Researcher: The target is a bacterial damage-inducible protein, or possibly one domain of it. The site spans its N-terminal segment, neighbouring helices and a later strand.

Target sequence: MLIPSYTKQFAKDLKKMLKRGKSDEKIKRVIRKLINKERLEARYKNHRLLGNYKNRRECHIEPDWLLIYKIMENEIIFERTGTHSDLFE

Starting nanobody: EVQLVESGGGLVQPGGSLTLSCAASGFTIDDYIMAWYRQAPGKKRELVAAIMNINLTVYMDSVKGRFTISRDNAKNSVYLQMNSLRAEDTAVYYCARKGGIGTRDISWGQGTLVTVSS

Folding the sequences together gives this model.
Amino acid sequence: MLIPSYTKQFAKDLKKMLKRGKSDEKIKRVIRKLINKERLEARYKNHRLLGNYKNRRECHIEPDWLLIYKIMENEIIFERTGTHSDLFE
Amino acid sequence: EVQLVESGGGLVQPGGSLTLSCAASGFTIDDYIMAWYRQAPGKKRELVAAIMNINLTVYMDSVKGRFTISRDNAKNSVYLQMNSLRAEDTAVYYCARKGGIGTRDISWGQGTLVTVSS
């Protein structure tokens, strides 16, 4: 199991998405799998990020609901979540 | 100032149960990942269980199904219910606050000893 943490910005991002009516159960399912080192299904489109997000990964909780995280040796850091517009524009 | 005060440790027979409590002050627990770690003699401190502010819980494999982490935001407290205790669960148990900048920003309590009789 990976040791979890998150940034203050992630906490703010998550509150914003939940206030918009997004399902906390969907993001819980993804986070649980990541922490337990379980394989993500293809629909989550898990991949590495480049540029300003070097060494981060992205997955899609929904088609336009992203989770950005970083895996270090035995730790996982949840850094951002939101729409493509929230995160990249 | 951030403080974490653990209680509820003690001597228990194999198969027994204990409830650990962690009273937090100086911050609001619902903004953080709260966790229990343990350290047995001669071993490294290890994550036992964690609870996120969305009530997502995670457990190390050896305690799944036996231990339950919970929190009470009104009391600013975190709990660890430990059932079906085994000798290998003997350790000092630490409450921890995780979060902030960087992966190693952890605040620790002083610990509470759990001894499962051998």

Modeller: Every structure and outcome here is a computational prediction judged at the interface, not a measurement. Numbering runs sequentially along each chain, without an antibody scheme.

Researcher: What does L56I do in CDR2?

Modeller: Predicted affinity decreases, so leucine stays. Leucine rests against the target's I31 and R32, isoleucine against K28 and I31. Branching nearer the backbone may fit this helix less well.

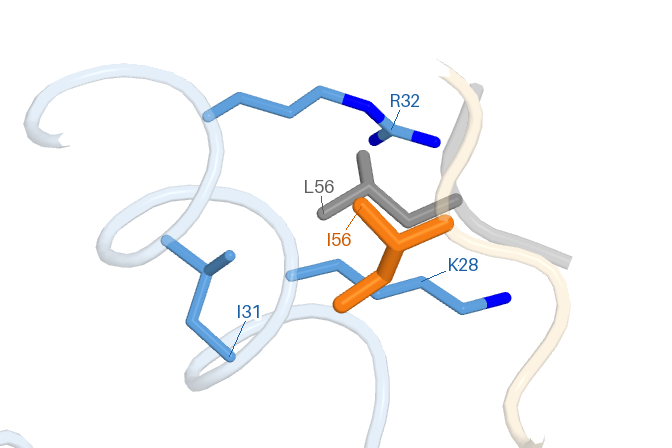
L56I beside target K28, I31 and R32, with the old side chain gray, the new one orange and target residues blue. Dashes in these pictures mark polar contacts in a single prediction; the text goes by what most predictions agree on, which may be fewer bonds.

Researcher: And Y59F, also in CDR2?

Modeller: Predicted affinity is about the same, and tyrosine stays. Either ring only grazes target M1, so the hydroxyl probably contributes little.

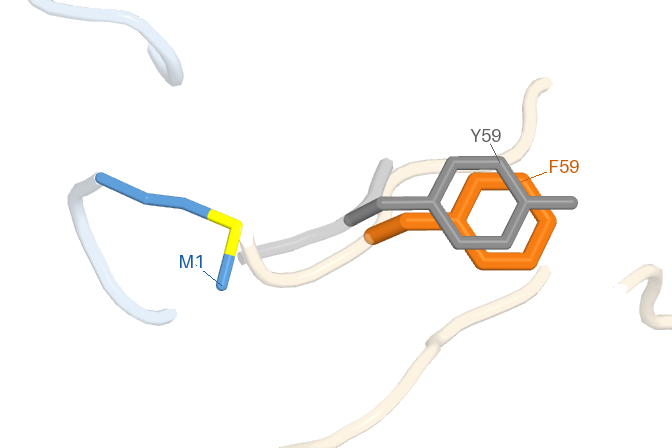
Y59F near target M1.

Researcher: What about I54D in that loop?

Modeller: This mutant is predicted to bind far worse and is dropped. Isoleucine lies against target L14 and K28, with a backbone hydrogen bond to K28. The mutant cannot be placed reliably, but burying a charge there is plausibly costly.

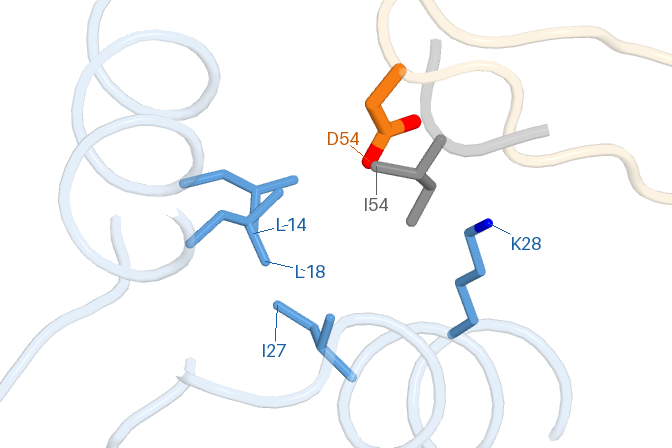
I54D with target L14, L18, I27 and K28.

Researcher: How does T103P in CDR3 fare?

Modeller: It is predicted to bind better and becomes the working design. Threonine touches and hydrogen-bonds to target E75, whereas proline sits against T7 and I77. Its ring may supply nonpolar contact while stiffening the loop.

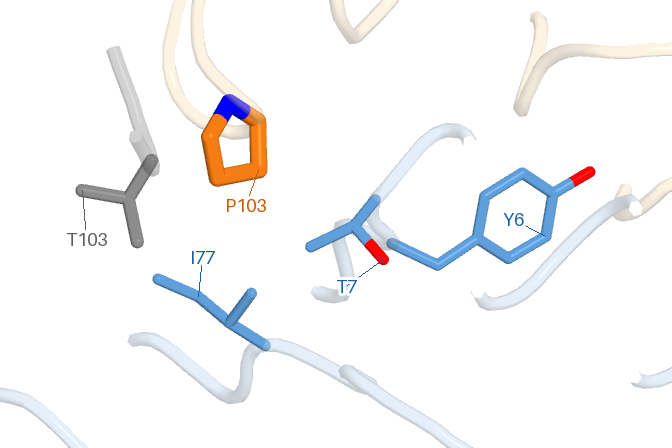
T103P with target Y6, T7 and I77, the old binder overlaid on the new pose.

Researcher: And D31G in CDR1?

Modeller: Predicted affinity decreases, so aspartate stays. Its salt bridge to target K15 disappears, and glycine makes no lasting contact. CDR2 contacts also rearrange, so the bridge may not be the whole cause.

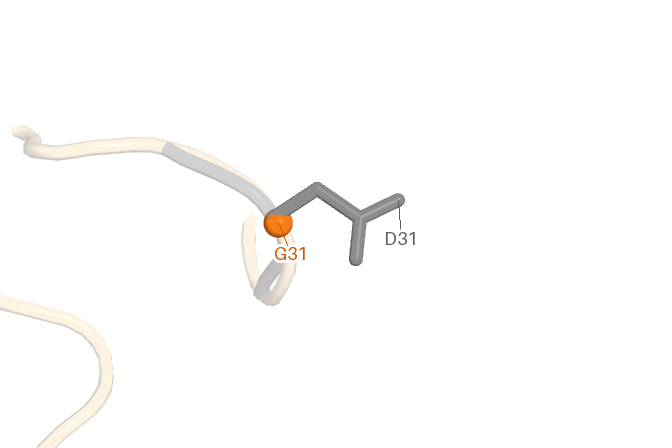
D31G, with the old binder overlaid on the new pose.

Researcher: What does G100I do in CDR3?

Modeller: It is predicted to bind worse and is set aside. Isoleucine presses on target K8, which glycine only brushes, but losses elsewhere include the salt bridge from binder R104 to target E75. The branched side chain may displace the loop.

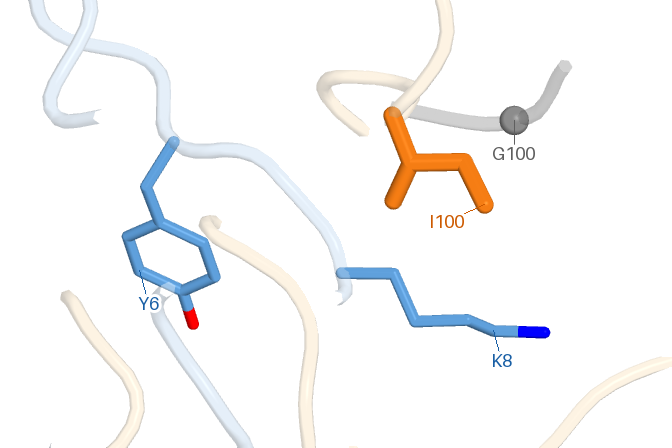
G100I beside target Y6 and K8.

Researcher: What about I54P in CDR2?

Modeller: Predicted affinity hardly changes, and isoleucine stays. Proline gives up target L14 and the backbone hydrogen bond to K28, but nestles against D24, I27 and K28. Nonpolar character seems to matter more here than exact shape.

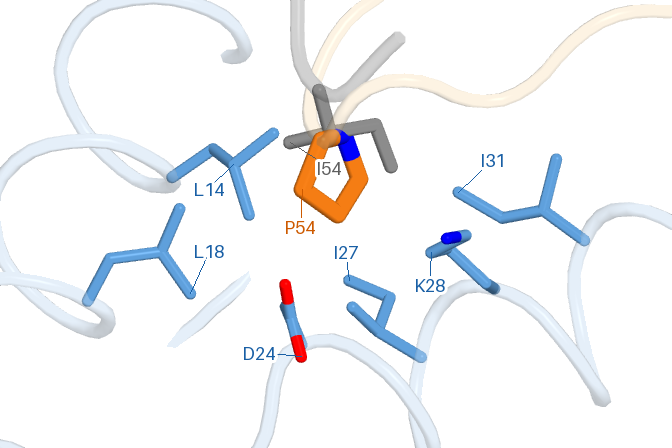
I54P among target L14, D24, I27 and K28.

Researcher: And P103E in CDR3?

Modeller: Predicted affinity decreases, so proline remains. Contact with target T7 and I77 gives way to a negative charge near target E79, and the two probably repel.

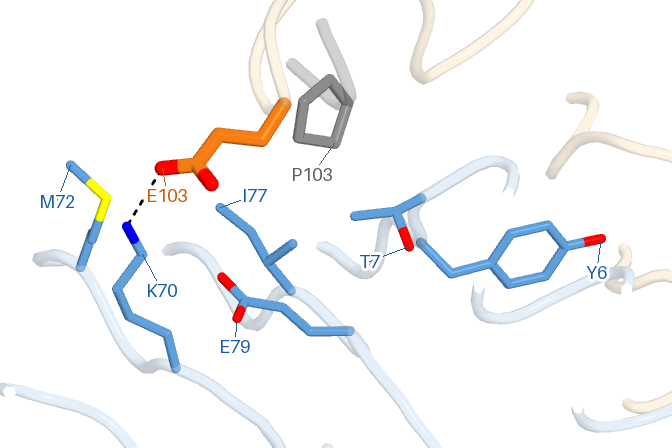
P103E with target T7, I77 and E79.

Researcher: What happens with D30Y, N53F and K98Y, one in each CDR?

Modeller: Together they are predicted to bind worse, and none is kept. Y30 skims target Y6 and K15, where aspartate had no stable contact. F53 extends from target Y6 to A11, L14 and K15, and Y98 firms up contact with I3 and P4. Binder L47 and M52 lose contacts, suggesting crowding, but no single substitution can be blamed.

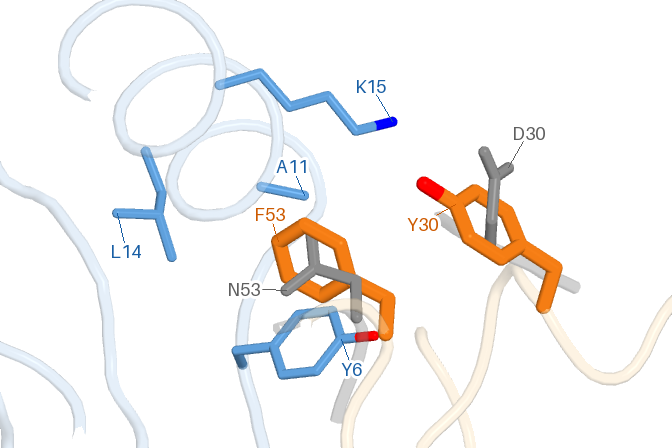
N53F and D30Y with target Y6, A11, L14 and K15.

Researcher: And N53L alone, in CDR2?

Modeller: Predicted affinity increases, making this the working design. Asparagine meets only target Y6, while leucine reaches Y6, F10, A11 and L14, apparently filling a hydrophobic patch. Binder T57 and V58 gain target R32 and binder K98 pairs with E75, although binder D31 loses its salt bridge.

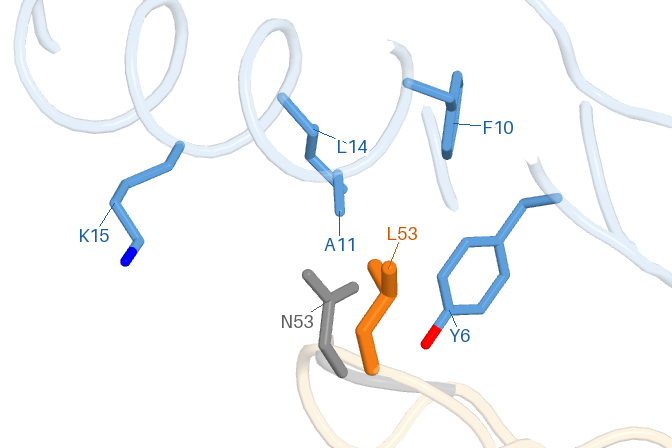
N53L among target Y6, F10, A11 and L14.

Researcher: How about I33V, I54L and I101G, across the three CDRs?

Modeller: Predicted affinity holds level, so none is adopted. V33 retains target P4, S5 and Y6, L54 keeps isoleucine's contacts and adds D24, and G101 loses I77. Binder D31 and Y32 gain backbone hydrogen bonds to target Y6, so gains and losses may cancel.

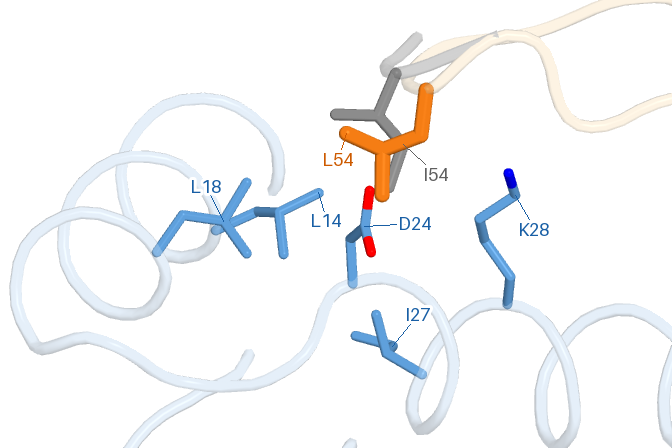
I54L with target L14, D24 and K28.

Researcher: What does V58G do in CDR2?

Modeller: Predicted affinity decreases sharply, and valine stays. It leans on target R32 and I35, whereas glycine scarcely reaches M1. Binder T57 also loses its backbone hydrogen bond to R32, suggesting that valine anchors this stretch.

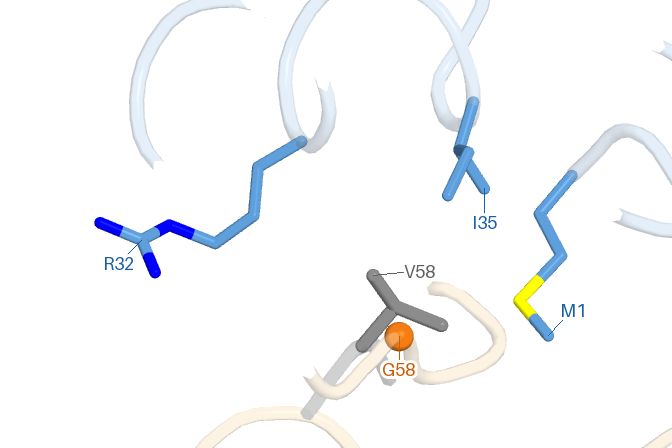
V58G with target M1, R32 and I35.

Researcher: And I101G by itself, in CDR3?

Modeller: The mutant is predicted to bind worse and is dropped. Contact with target I77 goes, as does binder G102's backbone hydrogen bond to E75. Glycine may leave this glycine-rich loop too flexible, a cost perhaps offset in the earlier combination.

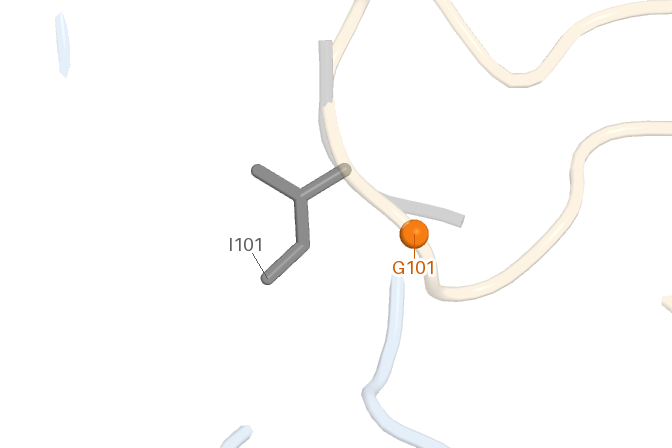
I101G, with the old binder overlaid on the new pose.

Researcher: What about G100H next door?

Modeller: Predicted affinity is essentially unchanged, so the working design stands. Glycine lightly touches target S5 and E75, while histidine lies against Y6 and K8 and hydrogen-bonds to Y6's backbone. Contacts lost by binder V58, I101 and G102 may balance that.

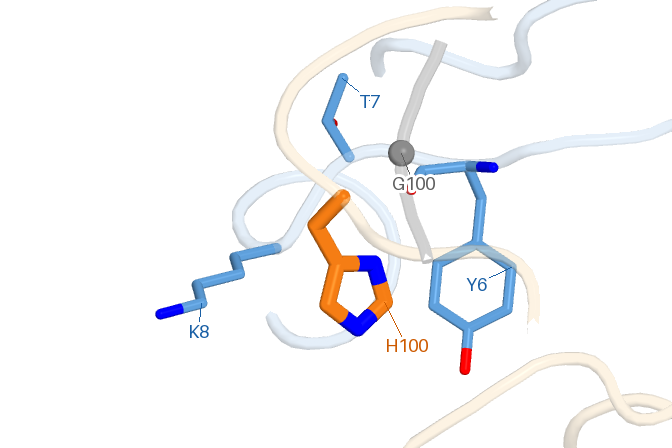
G100H beside target Y6, T7 and K8.

Researcher: And K98I, also in CDR3?

Modeller: It is predicted to bind about as well, and lysine stays. Isoleucine keeps target I3 but loses S5 and the salt bridge to E75, which therefore seems dispensable.

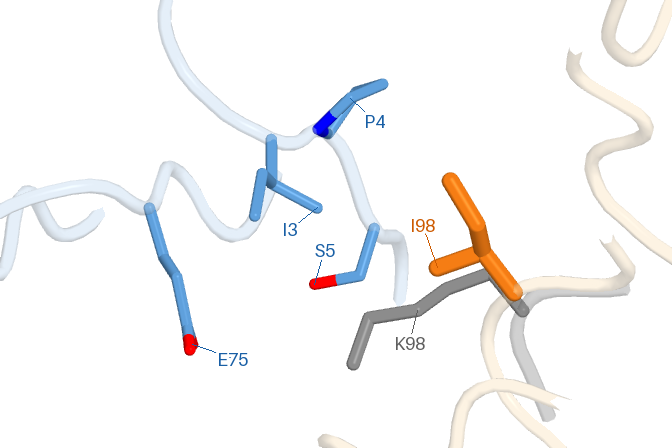
K98I with target I3, P4, S5 and E75.

Researcher: How does I101T fare in that loop?

Modeller: Predicted affinity barely moves, and isoleucine stays. Threonine loses target I77 just as glycine does, so that contact alone cannot explain their difference. Having a side chain may help shape the loop.

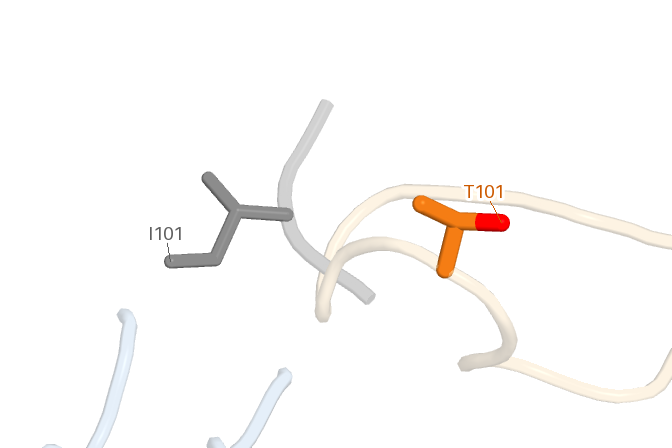
I101T, with the old binder overlaid on the new pose.

Researcher: What about I33K in CDR1?

Modeller: It is predicted to bind far worse and is discarded. Isoleucine covers target P4, S5 and Y6, and lysine trades that for hydrogen bonds with P4 and Y6. These probably cannot repay the lost packing and the cost of confining a charge.

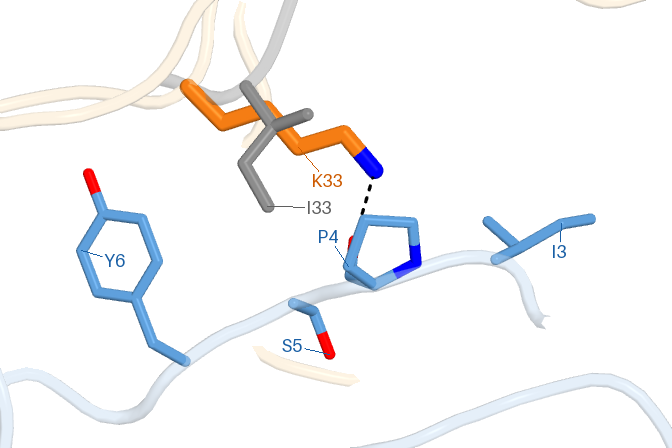
I33K with target I3, P4, S5 and Y6.

Researcher: And I33V in CDR1 with K98I and G100H in CDR3?

Modeller: Predicted affinity increases, and this becomes the working design. V33 keeps target P4 and Y6, I98 gives up the E75 bridge and only skims the N-terminal strand, and H100 engages Y6 and K8. Binder D31 and Y32 add backbone hydrogen bonds to Y6. Each substitution appeared earlier in a neutral mutant, so they may cooperate, though the contacts do not show how.

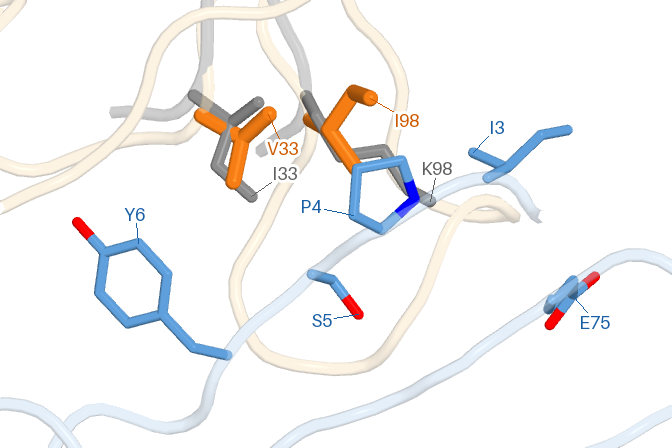
I33V and K98I with target I3, P4, S5, Y6 and E75.

Researcher: Which design comes out best overall?

Modeller: That one, carrying I33V, N53L, K98I, G100H and T103P. It is predicted to bind far better than the start, and its interface is modelled with confidence.

Final sequence: EVQLVESGGGLVQPGGSLTLSCAASGFTIDDYVMAWYRQAPGKKRELVAAIMLINLTVYMDSVKGRFTISRDNAKNSVYLQMNSLRAEDTAVYYCARIGHIGPRDISWGQGTLVTVSS

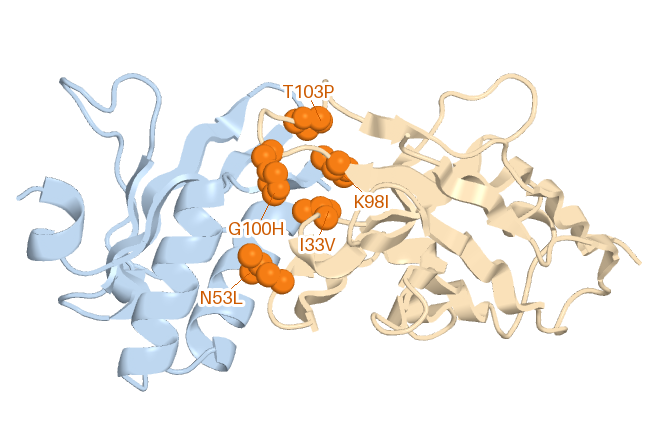
The final complex, with the target pale blue, the binder pale orange and side chains that differ from the start as orange spheres.

Researcher: What does this target want from a binder?

Modeller: The predictions favor medium-sized nonpolar side chains against its helices. Binder L53 covers target Y6, F10, A11 and L14, binder I54 and L56 flank target K28, and binder V58 meets M1 and I35. Along the N-terminal strand, they favor valine or isoleucine at binder position 33, with hydrogen bonds to target Y6 from the CDR1 backbone and H100. That histidine shows a benefit only alongside V33 and I98. Proline is preferred at 103.

They disfavor lysine at binder position 33, acidic residues at 54 and 103, glycine at 31, 58 and 101, and isoleucine at 56 and 100. The largest predicted losses come from putting a charge in place of nonpolar packing or stripping the side chain at 58, while a salt bridge can be given up in a design whose predicted affinity increases.